Researcher: The target is a polyhydroxyalkanoic acid system family protein: MPKIELQHRTSLLASQIKERAENLIQGAEKDFKGIITEVQQHWEGNTLFFSFKAMGFSVSGEATAEDYLVVVKAKLPFAAVIFKGKIEAIFKEKAQELFP

The starting minibinder is: DERKRRIAERLRRLAERLSRIADRSIREGRSSPDDAREVVAAVVVITVIAVILGDPEGLLDFLEDIAD

A model of the two together, with the target as the first chain:
């Protein structure tokens, strides 16, 4: 499965990034119950390994929190590569809101 | 939240329409079952990522237009 890597610079420290990342995934599962299911996540150091199902389709990835930097790597269905530019645009716009 | 429920309903309808388009493409010999399934998965996954990031509506509008 193809991997997409996204980076965002932020004013937050790694600890602040970690807290917000956890809240985001928990909030999304709660807000979209039945659509986002089987959420699993665990930390290894500053990297959050996550997986979930989106309407039965598997998504997995890693979010690394460093001081002033968020790096996300996600494994997506191969055809998702045709939407890479759109994914990057959405991430760029919303990452500033989520990790200011 | 009503906005989030409307988005969820749109996503379910979009996934259903894409599945029907994929089934038709397979029946007409334009796609293999594996390829058609991969495209549906990619669209659903991308849309859910946009939902998680909090602004899926532009993507949903675009995809719904294509699925028509």
């Amino acid at each position: 499965m193809p991997k997409i890597e996204l980076q965002h610079r932020t004013s937050l420290l790694a600890s602040q990034i970690k807290e917000r990342a956890e809240n985001l995934i928990q909030g999304a599962e709660k807000d979209f119950k039945g659509i986002i299911t089987e959420v699993q996540q665990h930390w290894e150091g500053n990297t959050l390994f996550f997986s979930f199902k989106a309407m039965g389709f598997s998504v997995s990835g890693e979010a690394t929190a460093e001081d002033y930097l968020v790096v996300v790597k996600a494994k997506l269905p191969f055809a998702a590569v045709i939407f890479k530019g759109k994914i990057e645009a959405i991430f760029k716009e919303k990452a500033q809101e989520l990790f200011p | 939240d009503e906005r989030k429920r409307r988005i969820a309903e749109r996503l379910r309808r979009l996934a259903e329409r894409l599945s029907r388009i994929a089934d038709r493409s397979i029946r007409e010999g334009r796609s293999s079952p594996d390829d058609a399934r991969e495209v549906v998965a990619a669209v659903v996954v991308i849309t859910v990522i946009a939902v998680i990031l909090g602004d899926p509506e532009g993507l949903l509008d675009f995809l719904e237009d294509i699925a028509d």

All structures and binding outcomes here come from computational prediction, not from experiment.

Binder K4, in helix 1, touches target F32 and forms a salt bridge with D31. Give me a call on K4P: keep, cut, or indifferent?

Modeller: Keep; predicted binding improves, so this becomes the template, the design that the next mutations build on. Proline still touches both residues. The salt bridge seems dispensable, though the contacts don't explain the gain.

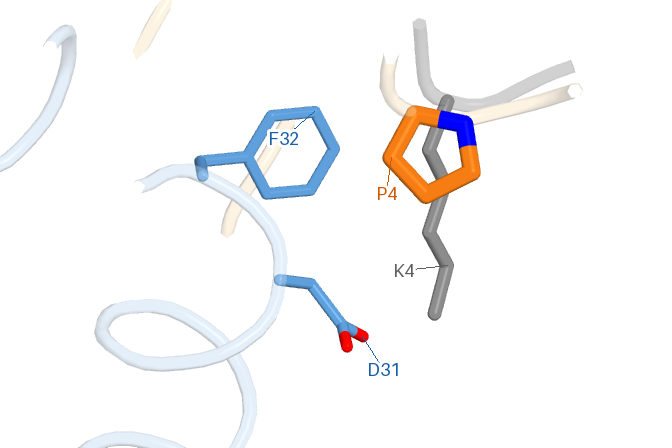
K4P beside target D31 and F32, with the old side chain gray, the new one orange and target residues blue. In every panel, a dashed line is a polar contact in that particular model; some don't hold up in repeat predictions, and the text doesn't count them.

Researcher: Binder L59, in helix 3, rests against target K86. If L59M were made, would binding suffer?

Modeller: No, predicted binding improves greatly, and M59 joins the template. Methionine keeps K86 and reaches target I90, while binder F62 gains target F83. A longer, flexible side chain probably fits this largely nonpolar helix face better.

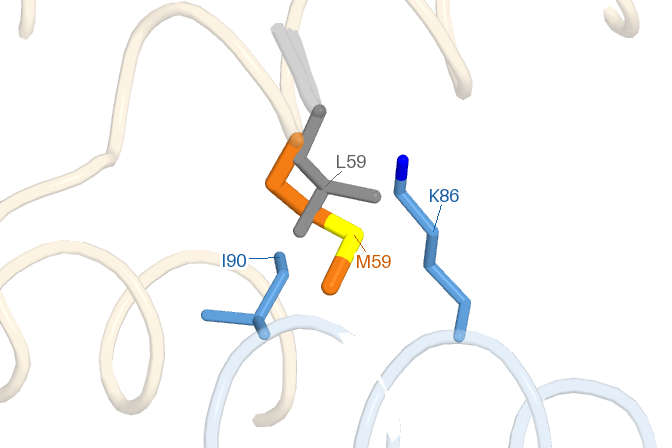
L59M with target K86 and I90.

Researcher: Binder G54, in the loop after helix 2, grazes target K94. Any binding penalty from G54F?

Modeller: Yes, a large predicted penalty, and the binder can no longer be placed reliably. The turn may need glycine's small size or its backbone freedom.

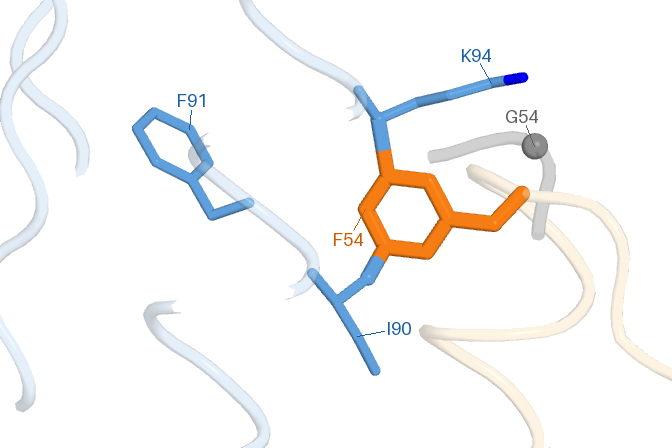
G54F with target I90, F91 and K94.

Researcher: Binder L11, in helix 1, lies against target M55. Is the interaction likely to be reinforced by L11A?

Modeller: No, it's predicted to be badly undermined. Alanine only brushes target I35 and M55, and although binder A15 picks up M55, leucine's hydrophobic bulk is probably missed.

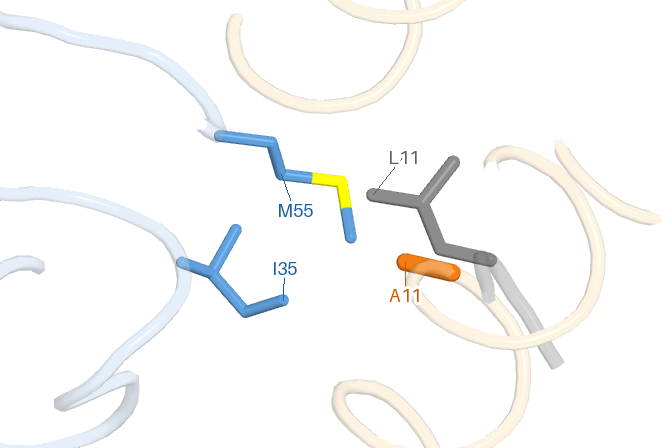
L11A with target I35 and M55.

Researcher: In helix 2, binder V40 touches target F57, V45 touches V59 and P77, V48 touches I36, F52 and A54, and I49 touches L76. Would V40W, V45W, V48A and I49W together tighten or loosen the grip?

Modeller: Loosen it sharply, by prediction. W40 keeps target F57, W45 spreads to K75, L76 and I87, and W49 shifts to F50, V72 and A74, while A48 retains only F52. The rings may be too bulky for this helix to seat well, but no single mutation can be blamed.

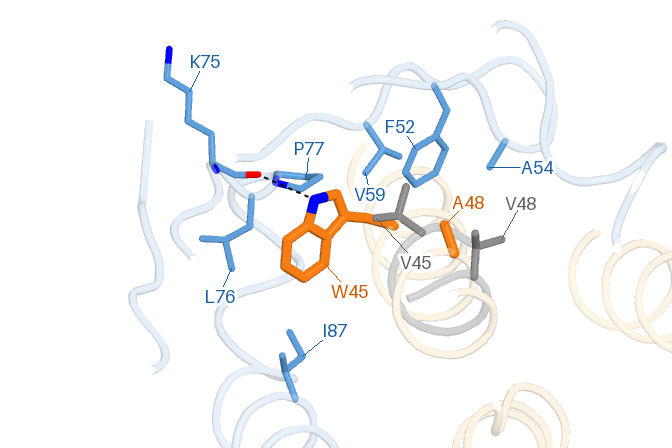
V45W and V48A with target F52, A54, V59, K75, L76, P77 and I87.

Researcher: Binder I52 meets target L24, I25 and F52, while loop residue D55 lies against target K94, near the like-charged E93. Assume I52F and D55P were introduced. Is binding predicted to drop?

Modeller: Yes, steeply, with no dependable bound arrangement. The ring could crowd its hydrophobic site, or proline could distort the loop.

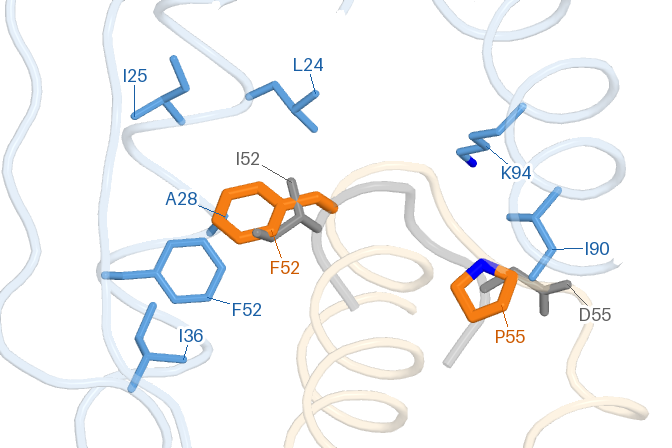
I52F and D55P with target L24, I25, A28, I36, F52, I90 and K94.

Researcher: Binder R12, in helix 1, skims target I35 and M55, and V51, in helix 2, touches target F32. Your call on R12Y with V51I: keep, cut, or indifferent?

Modeller: Keep; predicted binding improves, and both enter the template. Y12 settles against I35 and M55, and I51 stays on F32. Both plausibly cover these nonpolar residues better, though their contributions can't be separated.

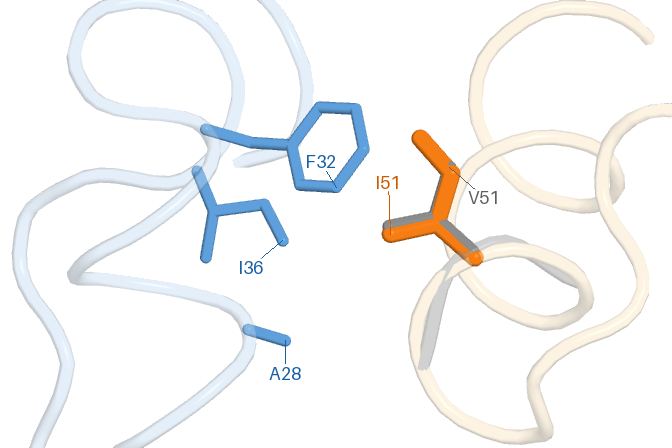
V51I with target A28, F32 and I36.

Researcher: Binder E38 hydrogen-bonds to the backbone of target F78 and A79. Binder A42 touches target A79 and A80, L53 touches I90, F91 and K94, and F62 touches F83 and K86. With E38V, A42R, L53F and F62I, would binding suffer?

Modeller: Yes, predicted binding suffers heavily, and the placement becomes uncertain. Valine cannot make those side-chain hydrogen bonds and arginine may crowd the target's alanines, but any of the four could be responsible.

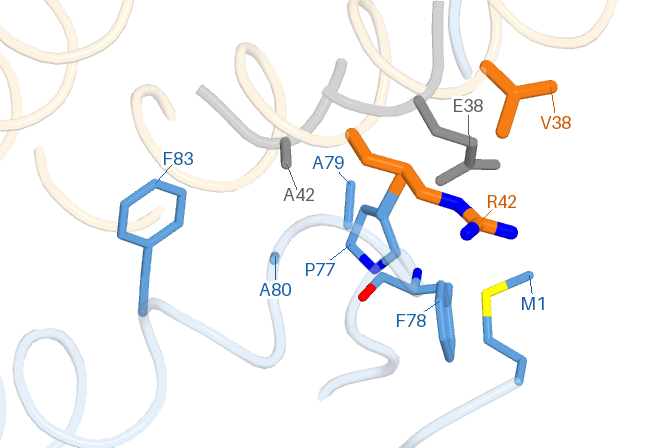
A42R and E38V with target P77, F78, A79, A80 and F83.

Researcher: Binder A50 just reaches target I90, and Y12, E38 and L53 sit as described. Any binding penalty from Y12F, E38R, A50I and L53M together?

Modeller: Yes, a severe one in the prediction, which finds no convincing complex. Arginine cannot replace an acid as an acceptor for backbone NH groups, and isoleucine may overfill position 50. The cause remains unresolved.

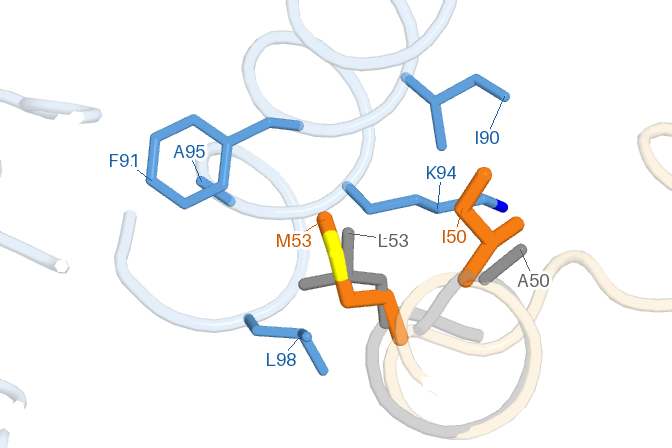
L53M and A50I with target I90, F91, K94, A95 and L98.

Researcher: Binder G58, in helix 3, has slight contact with target K86. Is G58S likely to reinforce the interaction?

Modeller: No, predicted binding is left about as is, and the template keeps glycine. Serine hydrogen-bonds to K86, but that bond may only replace one with water.

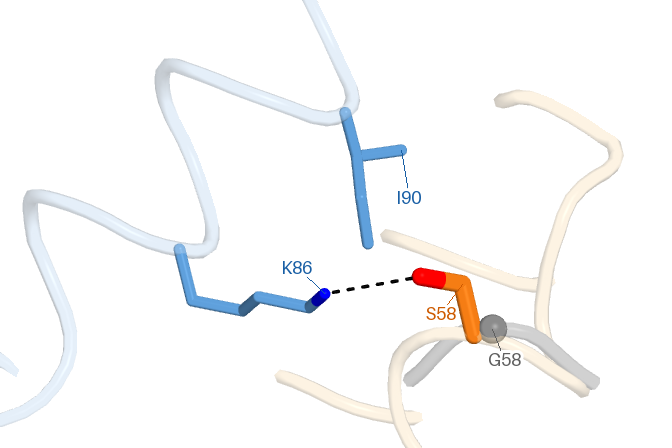
G58S with target K86 and I90.

Researcher: Binder Y12 covers target I35 and M55, and A42 faces target A79 and A80. Would Y12S with A42E tighten or loosen the grip?

Modeller: Loosen it considerably, the prediction says. S12 only grazes M55. E42 touches target F78, A79 and F83, while binder E38 loses its bond to A79. Both lost aromatic cover and a charge among nonpolar residues could contribute.

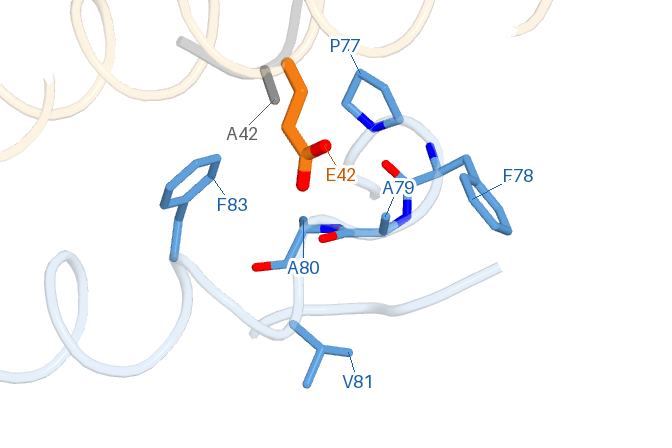
A42E with target P77, F78, A79, A80, V81 and F83.

Researcher: Binder I46, in helix 2, contacts target F83 and I87. Assume I46S were introduced. Is binding predicted to drop?

Modeller: No, it's predicted to stay about level, and the template keeps I46. Serine retains F83, while binder I49 and M59 take up I87, perhaps compensating for the smaller side chain.

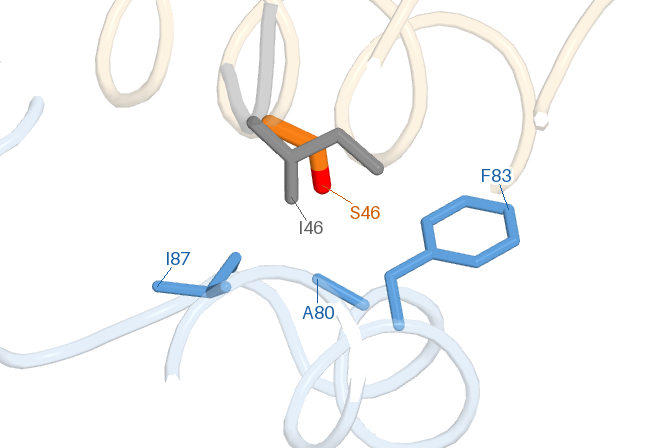
I46S with target A80, F83 and I87.

Researcher: Binder A15, in helix 1, brushes target M55, and L53 sits against target I90, F91 and K94. Keep, cut, or indifferent on A15I with L53D?

Modeller: Cut; predicted binding is far worse. I15 gains closer contact with M55, but D53 holds only K94, and binder Y12 loses target I35. I suspect the charge in a hydrophobic site, though neither mutation appears alone.

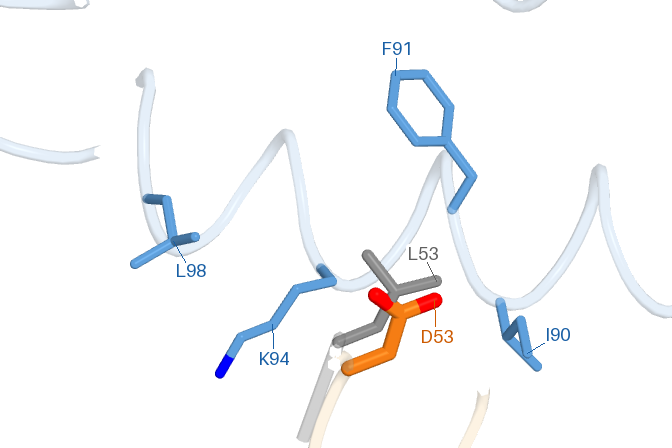
L53D with target I90, F91, K94 and L98.

Researcher: Back to binder G54, at the edge of target K94. If G54Y were made, would binding suffer?

Modeller: Yes, predicted binding suffers greatly, even though tyrosine reaches target L24 and L98. As with phenylalanine, the ring probably costs more in crowding or loop strain than it returns.

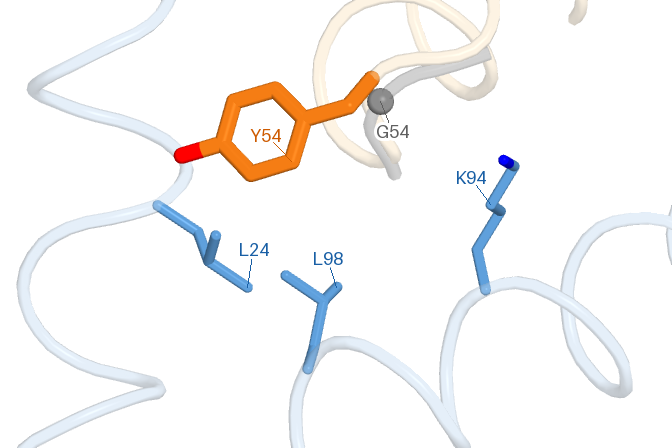
G54Y with target L24, K94 and L98.

Researcher: Binder E38 bonds to the backbone of target F78 and A79. Any binding penalty from E38L alone?

Modeller: Yes, a clear predicted penalty. Leucine loses both bonds and only skims A79, while binder V40 and A41 lose target F57 and P77, respectively. The acid probably anchors this end of helix 2.

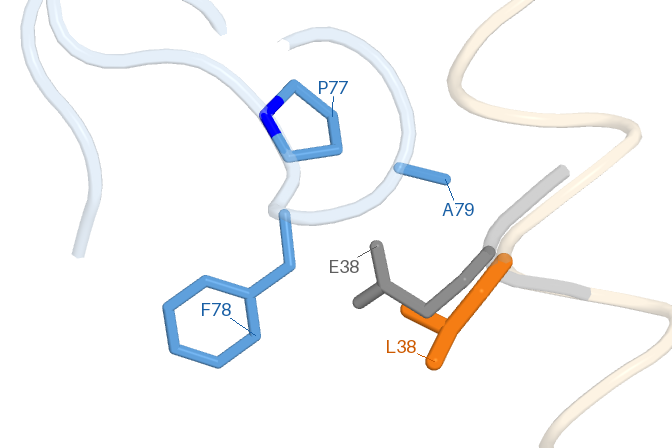
E38L with target P77, F78 and A79.

Researcher: Binder D55 sits against target K94, close to E93. Is D55G likely to reinforce the interaction?

Modeller: No, it's predicted to be severely undermined, with no trustworthy placement. Any relief from repulsion by E93 seems outweighed. Aspartate may organize the loop and complement K94, which would also fit the proline candidate.

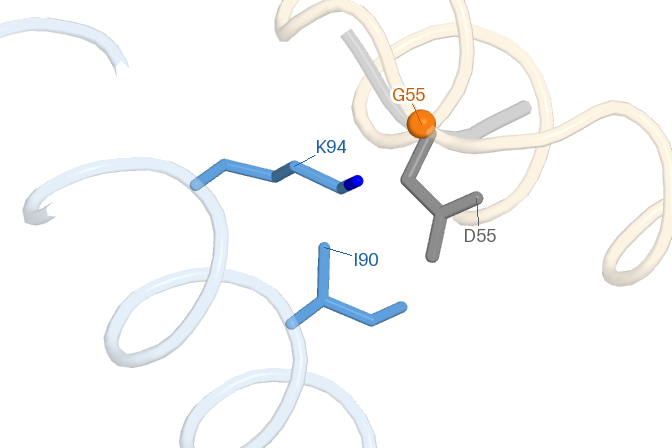
D55G with target I90 and K94.

Researcher: Binder E38 holds the target backbone, V39 grazes target A79, A42 touches A79 and A80, and L63, in helix 3, touches F83. Would E38D, V39A, A42G and L63I together tighten or loosen the grip?

Modeller: Tighten it, by prediction, and all four enter the template. D38 keeps both backbone bonds and adds contact with target P77 and F78. A39 and G42 touch only lightly, I63 stays on F83, and binder I49 and L53 gain target I87. Smaller side chains may let helix 2 sit closer, but the credit belongs to the group.

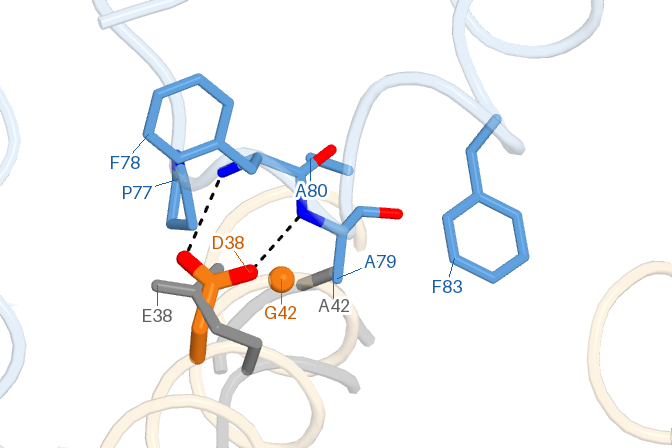
E38D and A42G with target P77, F78, A79, A80 and F83.

Researcher: Binder I7, in helix 1, touches target F32, and I66, in helix 3, just reaches target F83. Assume I7V and I66H were introduced. Is binding predicted to drop?

Modeller: No, it's predicted to stay about level, so the template stands. Valine preserves the F32 contact, and histidine makes no stable one, suggesting that position 66 is peripheral.

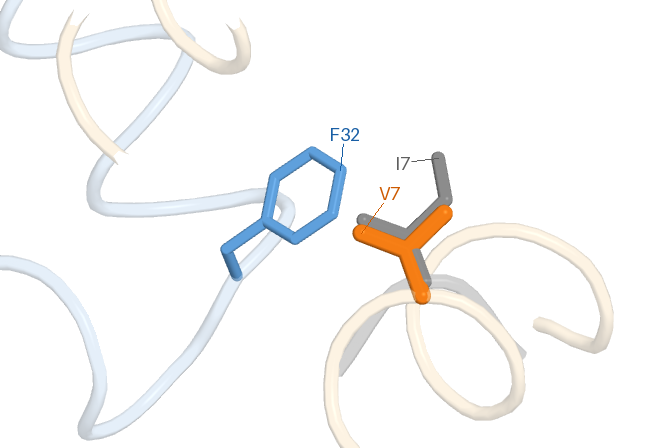
I7V with target F32.

Researcher: Which design comes out best overall?

Modeller: The template carrying K4P, R12Y, E38D, V39A, A42G, V51I, L59M and L63I. Its modelled interface is confident, and it is predicted to bind far better than the starting design.

Its sequence is: DERPRRIAERLYRLAERLSRIADRSIREGRSSPDDARDAVAGVVVITVIAIILGDPEGMLDFIEDIAD

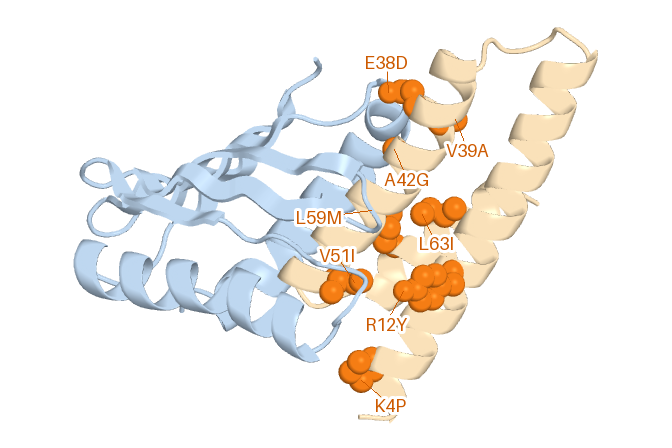
The whole final complex, with the target pale blue, the binder pale orange and side chains that differ from the start as orange spheres.

Researcher: What does this target want from a binder?

Modeller: The predictions favor a close-fitting hydrophobic surface centered on helix 2. Medium aliphatic side chains at binder 44, 45, 48, 49, 52 and 53 cover target residues including F52, F57, P77, I87 and F91. On one flank, binder L11 and Y12 cover target I35 and M55, while I7 and I51 meet F32. On the other, binder M59, F62 and I63 meet target F83, with methionine also reaching I90.

They also favor an acid at binder 38 for the backbone of target F78 and A79, a tiny residue at 42, and G54 and D55 in the loop. Positions 7, 46, 58 and 66 tolerate the substitutions tried. The clearest things to avoid are rings at 54, alanine at 11, leucine at 38 and glycine at 55. Less certainly, since these come only in combinations, the predictions disfavor tryptophans along helix 2 and charges at 42 or 53.